Scientist: A tyrosine on one helix of this bacterial toxin faces the heavy chain of an antibody Fv. Here are the sequences.

Target: MARVTRRPEAEADILEIWLYIADDSVVEADRWIDRLDERLALWATQPKMGRARDELSPGIRSLPFGRYVVFFEPLPDGIDVVRVLHGSQDIDEQFQ

Starting design: VH: EVTLKESGPALVKPTQTLTLTCTFSGFSFDTKGNLLGWIRQPPGKALEWLANILQNNYKSYNPSLKNRLTISKDTSKNQVVLTMTNMDPVDTATYYCAREHADSVRVWGQGTMVTVSS VL: DIQMTQSPSSLSASVGDRVTITCLASEDIGDFLAWYQQKPGKAPKLLIYAASYLRSGVPSRFSGSGSGTDYTLTISSLQPEDFATYYCQQSYPILWTFGGGTKVEIK

The predicted pose of the binder on its target:
């Protein structure tokens, strides 16, 4: 089974998103997490998917998930999720 | 409770500029990920998206109308404002303010009917 | 830009009928698709989000399915209150694009 790991910054990003959705509905926030986890598990089986984003950090790739962009590094056996950011944010600033 | 209320003129003459205001309550727009937008519907016709504004002031516009549209916010007044220039009778429609939450439009205003005629 | 093609534009059905409405996206929208119901003189209301999840309070006779570019709204047994216009809408990546609508009429 392909591995999915998450950096502390990505966990904080995901929690912030969960809290925003949960303000309206905890059920929908939990569903959003489940959808993200399913998508990450899929991407972990194909870690070279997405756009190369070496301009942000060497080895980083990105894939969209709704309004958000998931940044990850390929691993030999999966992916390591680096950040989950809203697509309208200043991405360079968030990687500093 | 989240509410959205549209206000503006019911009648506009051709070539005039329309200004619509959406007054919102029940949430803080300053929270990351908040998105408000405008949608219009001509009588008997389909919904047409006009513009979105996010909490961080990122703006997006319907490409076919973007030269005529300006969206802005004033969070101290809990308002989002749409300006549409050079109105024409084909722009006669009900205009809705709407709020996206997560990945879908969850809250709609009642809408305001704008008629464009001489 | 992403275009949404909704079909049929209208249909006539009787109470109890199974109704199917389709929406085709011009490119993969990753299940970021919603379905709305609109009755005359009223704002639309959300039925289904994320292609297949029912909003709280929506009757279970409504269901959504599909992925990628092809999406379907199904009403398993049409009720009198279901005669309305239905819209699909995509929110991927940052724009709102509505389908042309499907008017469901009694007959």
């Amino acid at each position: 089974m392909a591995r999915v790991t998450r950096r502390p910054e990505a966990e904080a990003d995901i929690l912030e998103i969960w809290l925003y959705i949960a303000d309206d509905s905890v059920v929908e926030a939990d569903r959003w997490i489940d959808r993200l986890d399913e998508r990450l598990a899929l991407w972990a089986t194909q870690p070279k998917m997405g756009r190369a984003r070496d301009e942000l950090s060497p080895g980083i790739r990105s894939l969209p998930f709704g309004r958000y962009v998931v940044f990850f590094e390929p691993l030999p056996d999966g992916i390591d999720v680096v950040r989950v950011l809203h697509g309208s944010q200043d991405i360079d600033e968030q990687f500093q | 409770e989240v509410t959205l209320k549209e206000s503006g003129p019911a009648l506009v003459k051709p070539t005039q500029t329309l200004t619509l205001t959406c007054t919102f309550s029940g949430f803080s727009f300053d929270t990351k990920g908040n998105l408000l937008g405008w949608i219009r519907q001509p009588p008997g016709k389909a919904l047409e998206w006009l513009a979105n504004i996010l909490q961080n002031n990122y703006k997006s516009y319907n490409p076919s109308l973007k030269n005529r549209l300006t969206i802005s916010k004033d969070t101290s007044k809990n308002q989002v404002v749409l300006t549409m220039t050079n109105m024409d009778p084909v722009d006669t429609a009900t205009y809705y303010c709407a709020r996206e939450h997560a990945d879908s439009v969850r809250v709609w205003g009642q809408g305001t009917m704008v008629t464009v005629s001489s | 830009d992403i275009q949404m093609t909704q079909s049929p534009s209208s249909l006539s059905a009787s109470v109890g009928d199974r109704v199917t409405i389709t929406c085709l996206a011009s490119e993969d929208i990753g299940d970021f698709l919603a379905w709305y119901q609109q009755k005359p003189g009223k704002a639309p209301k959300l039925l289904i989000y994320a292609a297949s999840y029912l909003r709280s309070g929506v009757p279970s006779r409504f269901s959504g399915s599909g992925s990628g570019t092809d999406y379907t709204l199904t009403i398993s047994s049409l009720q009198p209150e279901d005669f309305a216009t239905y819209y699909c809408q995509q929110s991927y990546p940052i724009l709102w694009t509505f389908g042309g609508g499907t008017k469901v009429e009694i007959k």

Colleague: Every structure here is modeled, and every verdict on binding is predicted from a computed interface score, not measured. Numbering is sequential along each chain, not an antibody scheme. Binder residues are marked heavy or light; the rest are the target's.

Scientist: What does heavy Y58->R + light Y49->D do?

Colleague: It ranks about the same, so the starting design stays. Heavy R58 adds a hydrogen bond to the S88 backbone. Light D49 loses the tyrosine's bond to R31 and brings negative charge near E28, so gains and losses may cancel.

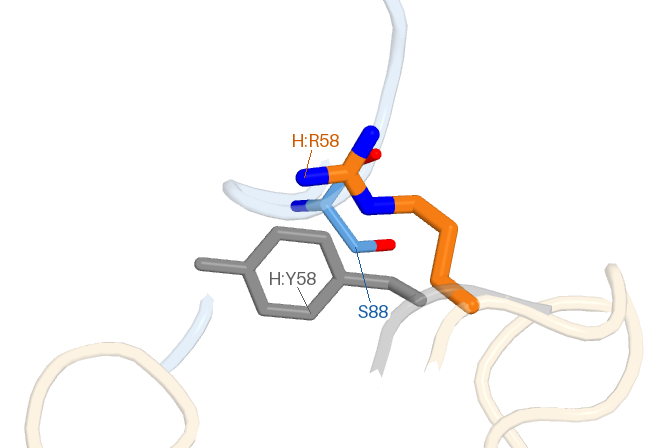
Heavy Y58->R beside S88, with the old side chain gray, the new one orange and target residues blue. Dashes in these pictures mark polar contacts in a single prediction; only those that persist from model to model count as bonds in the text.

Scientist: And heavy L35->G + heavy R106->S?

Colleague: This is a better predicted binder and becomes the best design so far. Heavy L35 only grazes Y20, whereas the glycine's backbone hydrogen-bonds to it, perhaps because removing the side chain makes room. Heavy S106 gives up a salt bridge to E28, and neither mutation is tested alone.

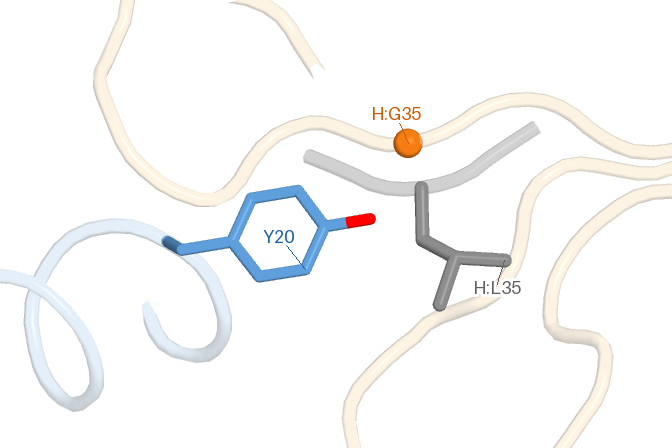
Heavy L35->G beside Y20, with the old binder laid onto the new pose.

Scientist: What about heavy D103->S + light Y49->R?

Colleague: It ranks far worse. The model cannot place this mutant reliably, so its contacts are unknown. Light Y49 lies against E28 and hydrogen-bonds to R31, which an arginine might repel.

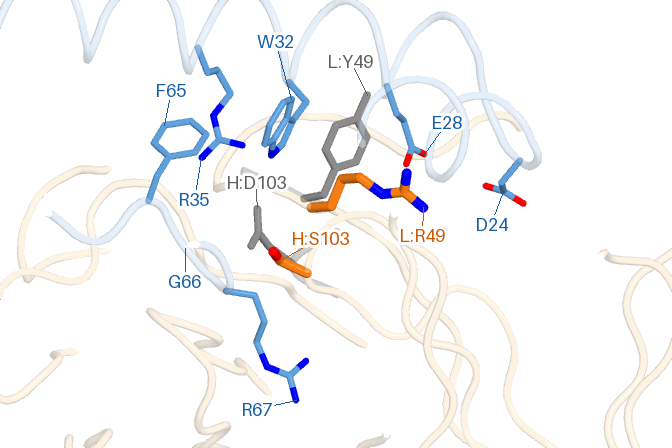
Light Y49->R + heavy D103->S near E28, W32, R35 and R67, laid onto the earlier design's pose.

Scientist: How does heavy G33->F + heavy N34->S + light G30->D fare?

Colleague: It is predicted to bind much more tightly, and all three are kept. Heavy F33 reaches a patch including I17, Y68, L85 and H86 that glycine misses, while heavy S34 stays against Y20. Light D30 replaces a backbone hydrogen bond to R39 with a salt bridge. Both burial and charge pairing may contribute.

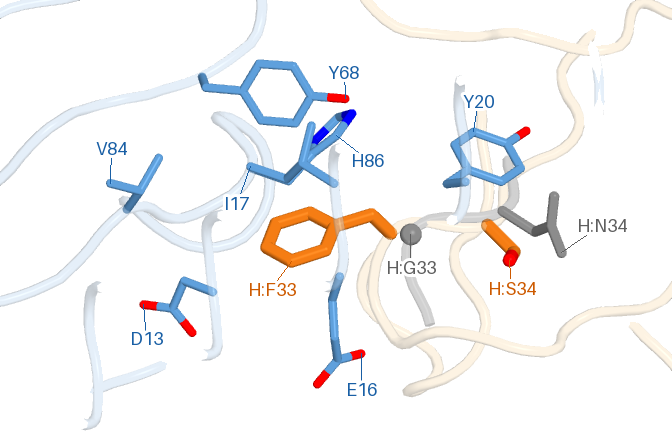
Heavy G33->F + heavy N34->S among I17, Y20, Y68 and H86.

Scientist: And heavy H101->Q + heavy A102->P, in CDR-H3?

Colleague: The ranking hardly moves, so neither is kept. Heavy P102 extends the alanine's contact with I21 to W32 and Y68, but heavy Q101 leaves D24 and E28 for I21, losing the histidine's hydrogen bond.

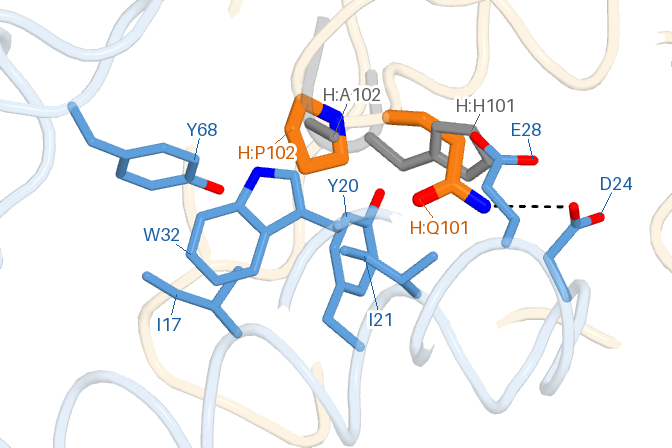
Heavy H101->Q + heavy A102->P near I21, D24, E28, W32 and Y68.

Scientist: What happens with heavy S60->N + light F32->D + light R55->K?

Colleague: By the model, it is far less likely to bind. Light F32 covers R35, F65 and G66, while aspartate reaches only G66. Light K55 keeps the arginine's salt bridge to E28 but not to D24. Either loss could matter; heavy 60 remains marginal.

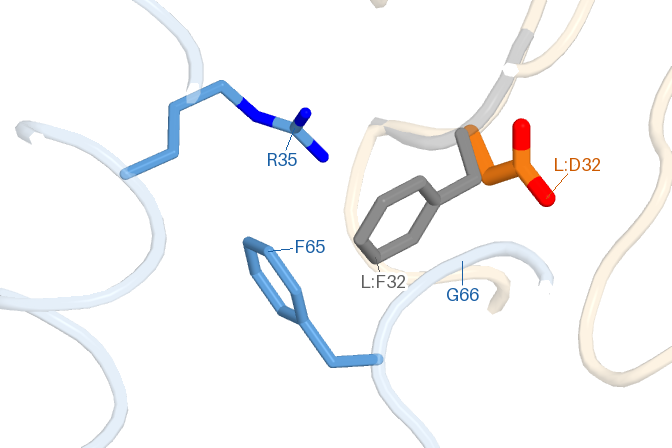
Light F32->D beside R35, F65 and G66.

Scientist: And heavy K32->R + heavy L54->F?

Colleague: That is a much poorer predicted binder. Heavy R32 preserves the salt bridges to D13 and E16, and heavy F54 touches S88 as well as H86. Nearby, heavy F27 loses Y20 and heavy T31 loses E16, but the contacts don't explain so large a drop.

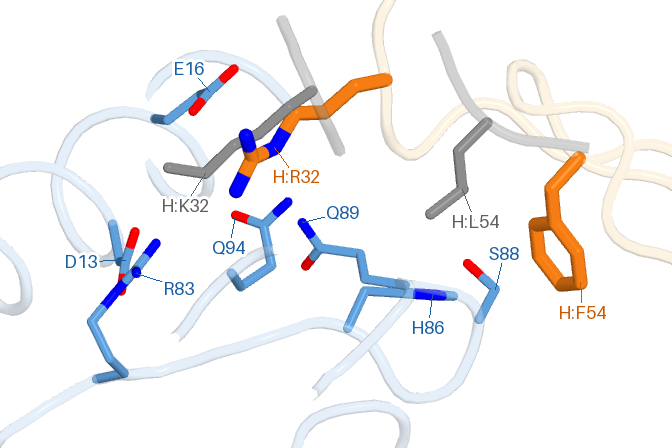
Heavy K32->R + heavy L54->F with D13, E16, R83, H86 and S88.

Scientist: What about heavy E100->G + light I94->V?

Colleague: It is far inferior by the score, with no dependable structure to inspect. Glycine cannot make heavy E100's salt bridge to R67, and may loosen the loop. Shortening light I94, which rests on G87, could also cost something.

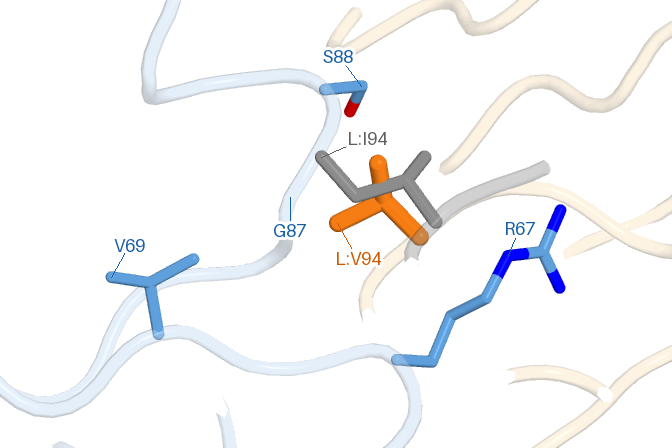
Light I94->V near R67, V69, G87 and S88, laid onto the earlier design's pose.

Scientist: How about heavy S106->Y + light Y92->P + light I94->E?

Colleague: Predicted binding is about level, and the best design so far stands. Heavy Y106 gains contact with D24. In exchange, light P92 loses P64, and light E94 loses the backbone bond to R67 and the packing against G87.

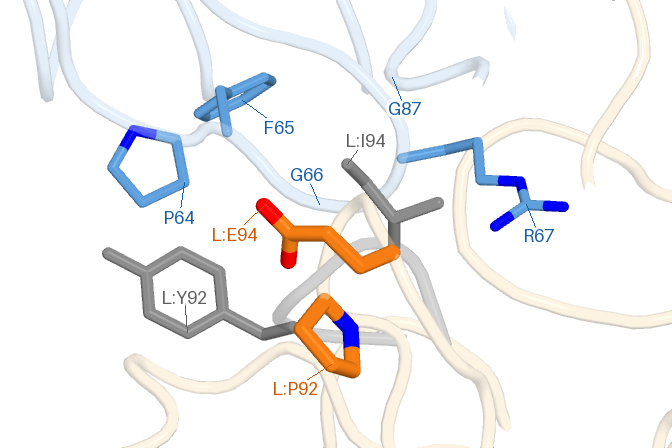
Light I94->E + light Y92->P near P64, G66, R67 and G87.

Scientist: And heavy Y58->G + heavy D103->L + light Y53->F?

Colleague: This mutant ranks worse. Heavy G58 gives up the ring's contacts with Q89 and Q94, and heavy L103 trades a salt bridge to R35 for packing against E28 and W32. Light F53 still meets R31, so the heavy mutations seem likelier causes.

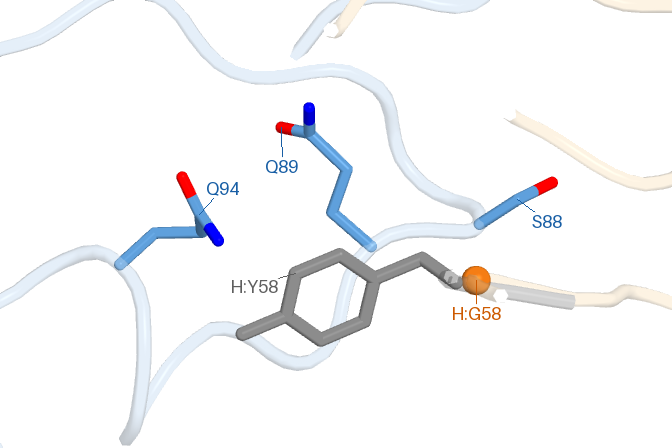
Heavy Y58->G beside S88, Q89 and Q94.

Scientist: What does heavy F33->N + heavy Y58->H do?

Colleague: It roughly ties and is not kept. Heavy N33 covers only I17 and Y20, while heavy H58 adds hydrogen bonds to Q89, E93 and the D90 backbone. The large ring at heavy 33 may be dispensable, or the new bonds may compensate.

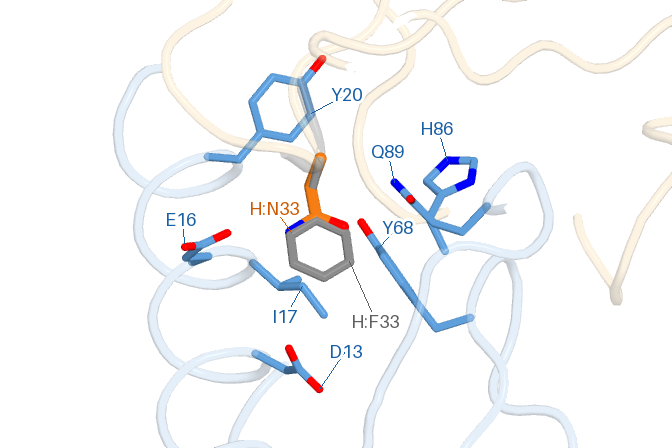
Heavy F33->N among I17, Y20, Y68 and H86.

Scientist: And heavy F33->T + light Y92->G?

Colleague: It is superior by the score, and both carry forward. The compact heavy T33 retains Y68 and H86. Light G92 gives up P64 but hydrogen-bonds to R67 through its backbone, possibly helped by glycine's flexibility.

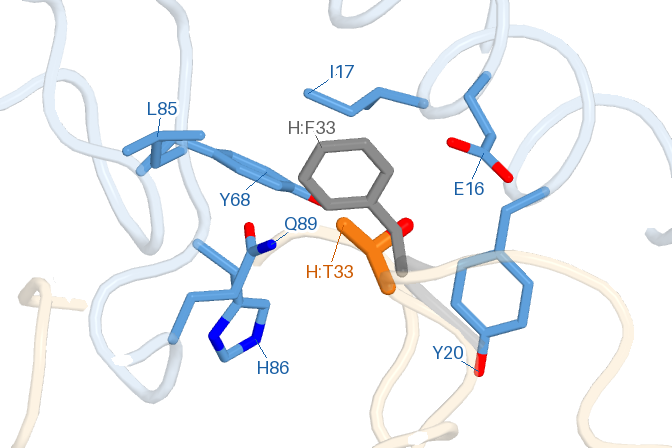
Heavy F33->T near I17, Y68, L85 and H86.

Scientist: What about heavy T31->R + heavy T33->F?

Colleague: It is predicted to bind more weakly. Heavy R31 leaves E16 for Y20 and a salt bridge to D23, and heavy F33 covers more surface than threonine. Yet heavy F27 and heavy S34 both lose Y20, suggesting that the added bulk disturbs CDR-H1.

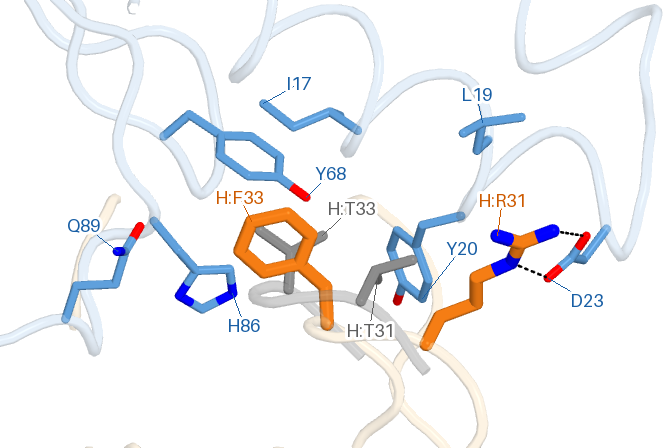
Heavy T33->F + heavy T31->R with Y20, D23, Y68 and H86.

Scientist: How does heavy Y58->D + heavy H101->Q fare?

Colleague: It ranks better, becoming the best design so far. Heavy Q101 exchanges the histidine's bond to the I21 backbone for hydrogen bonds to D24 and E28, natural partners for an amide. Heavy D58 loses bonds to E93 and Q94 and sits near E93's like charge. Glutamine looks the likelier contributor, though it makes neither new bond in the earlier mutant with heavy P102.

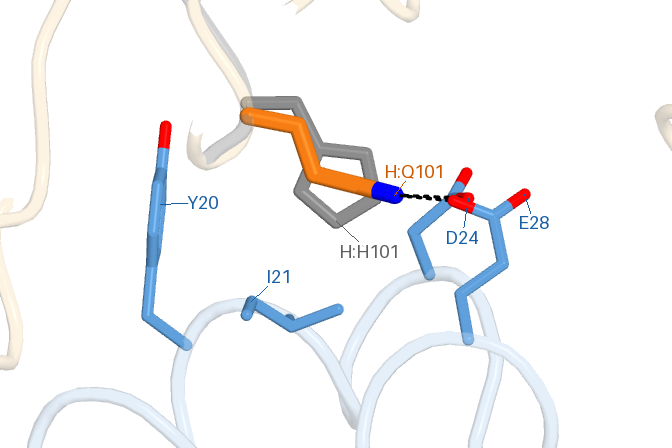
Heavy H101->Q beside Y20, I21, D24 and E28.

Scientist: And heavy T31->V + light Y49->H + light G92->S?

Colleague: The prediction is essentially unchanged, so none is kept. Heavy V31 adds contact with Y20, and light H49 hydrogen-bonds to E28 instead of R31. Light S92 preserves its backbone bond to R67, although light I94 loses its own.

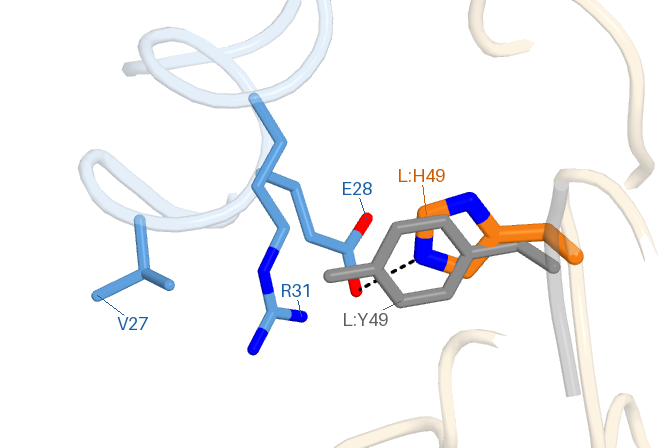
Light Y49->H near V27, E28 and R31.

Scientist: What happens with heavy E100->N + light P93->D?

Colleague: The model makes it less likely to bind. Neutral heavy N100 keeps the backbone bond to Y20 but loses the salt bridge to R67. Light D93 abandons the proline's nonpolar contacts with P64 and V69. Either could explain the decline.

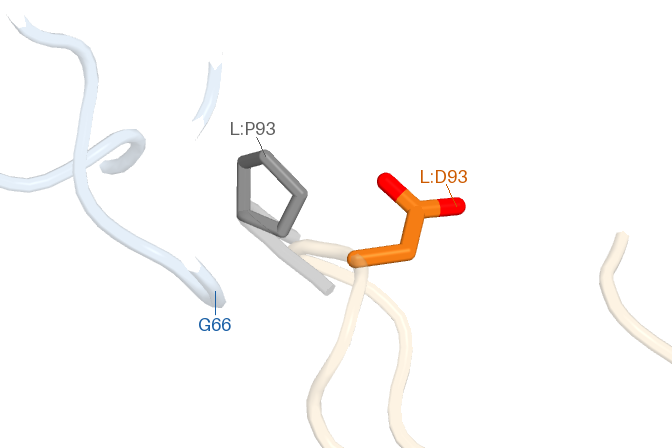
Light P93->D beside G66, with the old binder laid onto the new pose.

Scientist: And heavy T33->W + light P93->H?

Colleague: It ranks far worse. Heavy W33 spreads beyond Y68 and H86 to I17, Y20 and L85, but neighboring residues lose contacts with E16 and Y20, perhaps through crowding. Light H93 also lets go of P64 and V69.

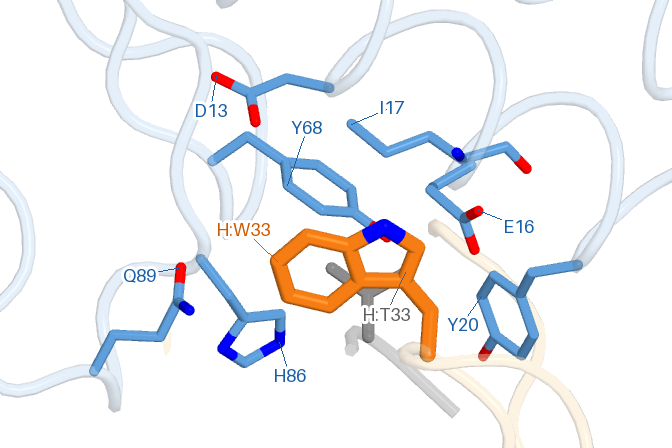
Heavy T33->W among E16, I17, Y20, Y68 and H86.

Scientist: Which design is best overall?

Colleague: The one carrying heavy G33->T + N34->S + L35->G + Y58->D + H101->Q + R106->S and light G30->D + Y92->G. It ranks far better than the start, and its interface is predicted with confidence.

Its sequence is: VH: EVTLKESGPALVKPTQTLTLTCTFSGFSFDTKTSGLGWIRQPPGKALEWLANILQNNDKSYNPSLKNRLTISKDTSKNQVVLTMTNMDPVDTATYYCAREQADSVSVWGQGTMVTVSS VL: DIQMTQSPSSLSASVGDRVTITCLASEDIDDFLAWYQQKPGKAPKLLIYAASYLRSGVPSRFSGSGSGTDYTLTISSLQPEDFATYYCQQSGPILWTFGGGTKVEIK

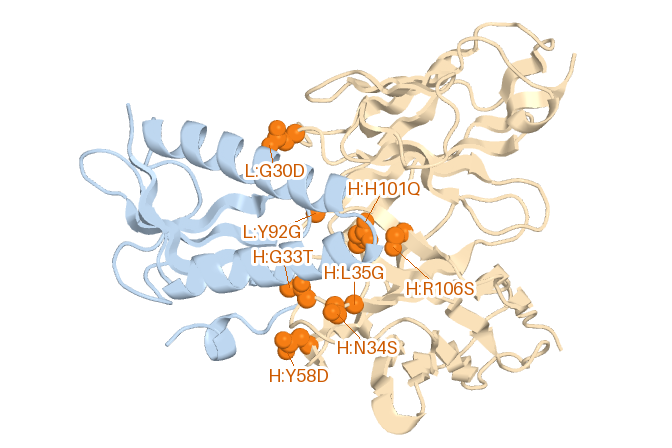
The final complex, with the target pale blue, the binder pale orange and side chains that differ from the start as orange spheres.

Scientist: So what does this target want from a binder?

Colleague: The predictions favor enclosing Y20 and R67. Heavy F27, heavy S34 and heavy R99 surround Y20, with glycine at heavy 35 offering its backbone. R67 takes an acid at heavy 100 and backbone bonds from light 92 and light 94.

Around these, they favor complementary chemistry: an acid at light 30 for R39, and arginine at light 55 with glutamine at heavy 101 for D24 and E28. Aromatic rings suit light 32 and light 49, proline at light 93 fits P64 and V69, and a compact threonine at heavy 33 suffices for Y68 and H86. Heavy 58 accepts varied polar side chains.

Because the mutations come in groups, these preferences are inferences. The predictions argue against removing the charge at heavy 100, replacing light F32 or light P93 with polar residues, and enlarging CDR-H1 side chains at the expense of their neighbors' contacts.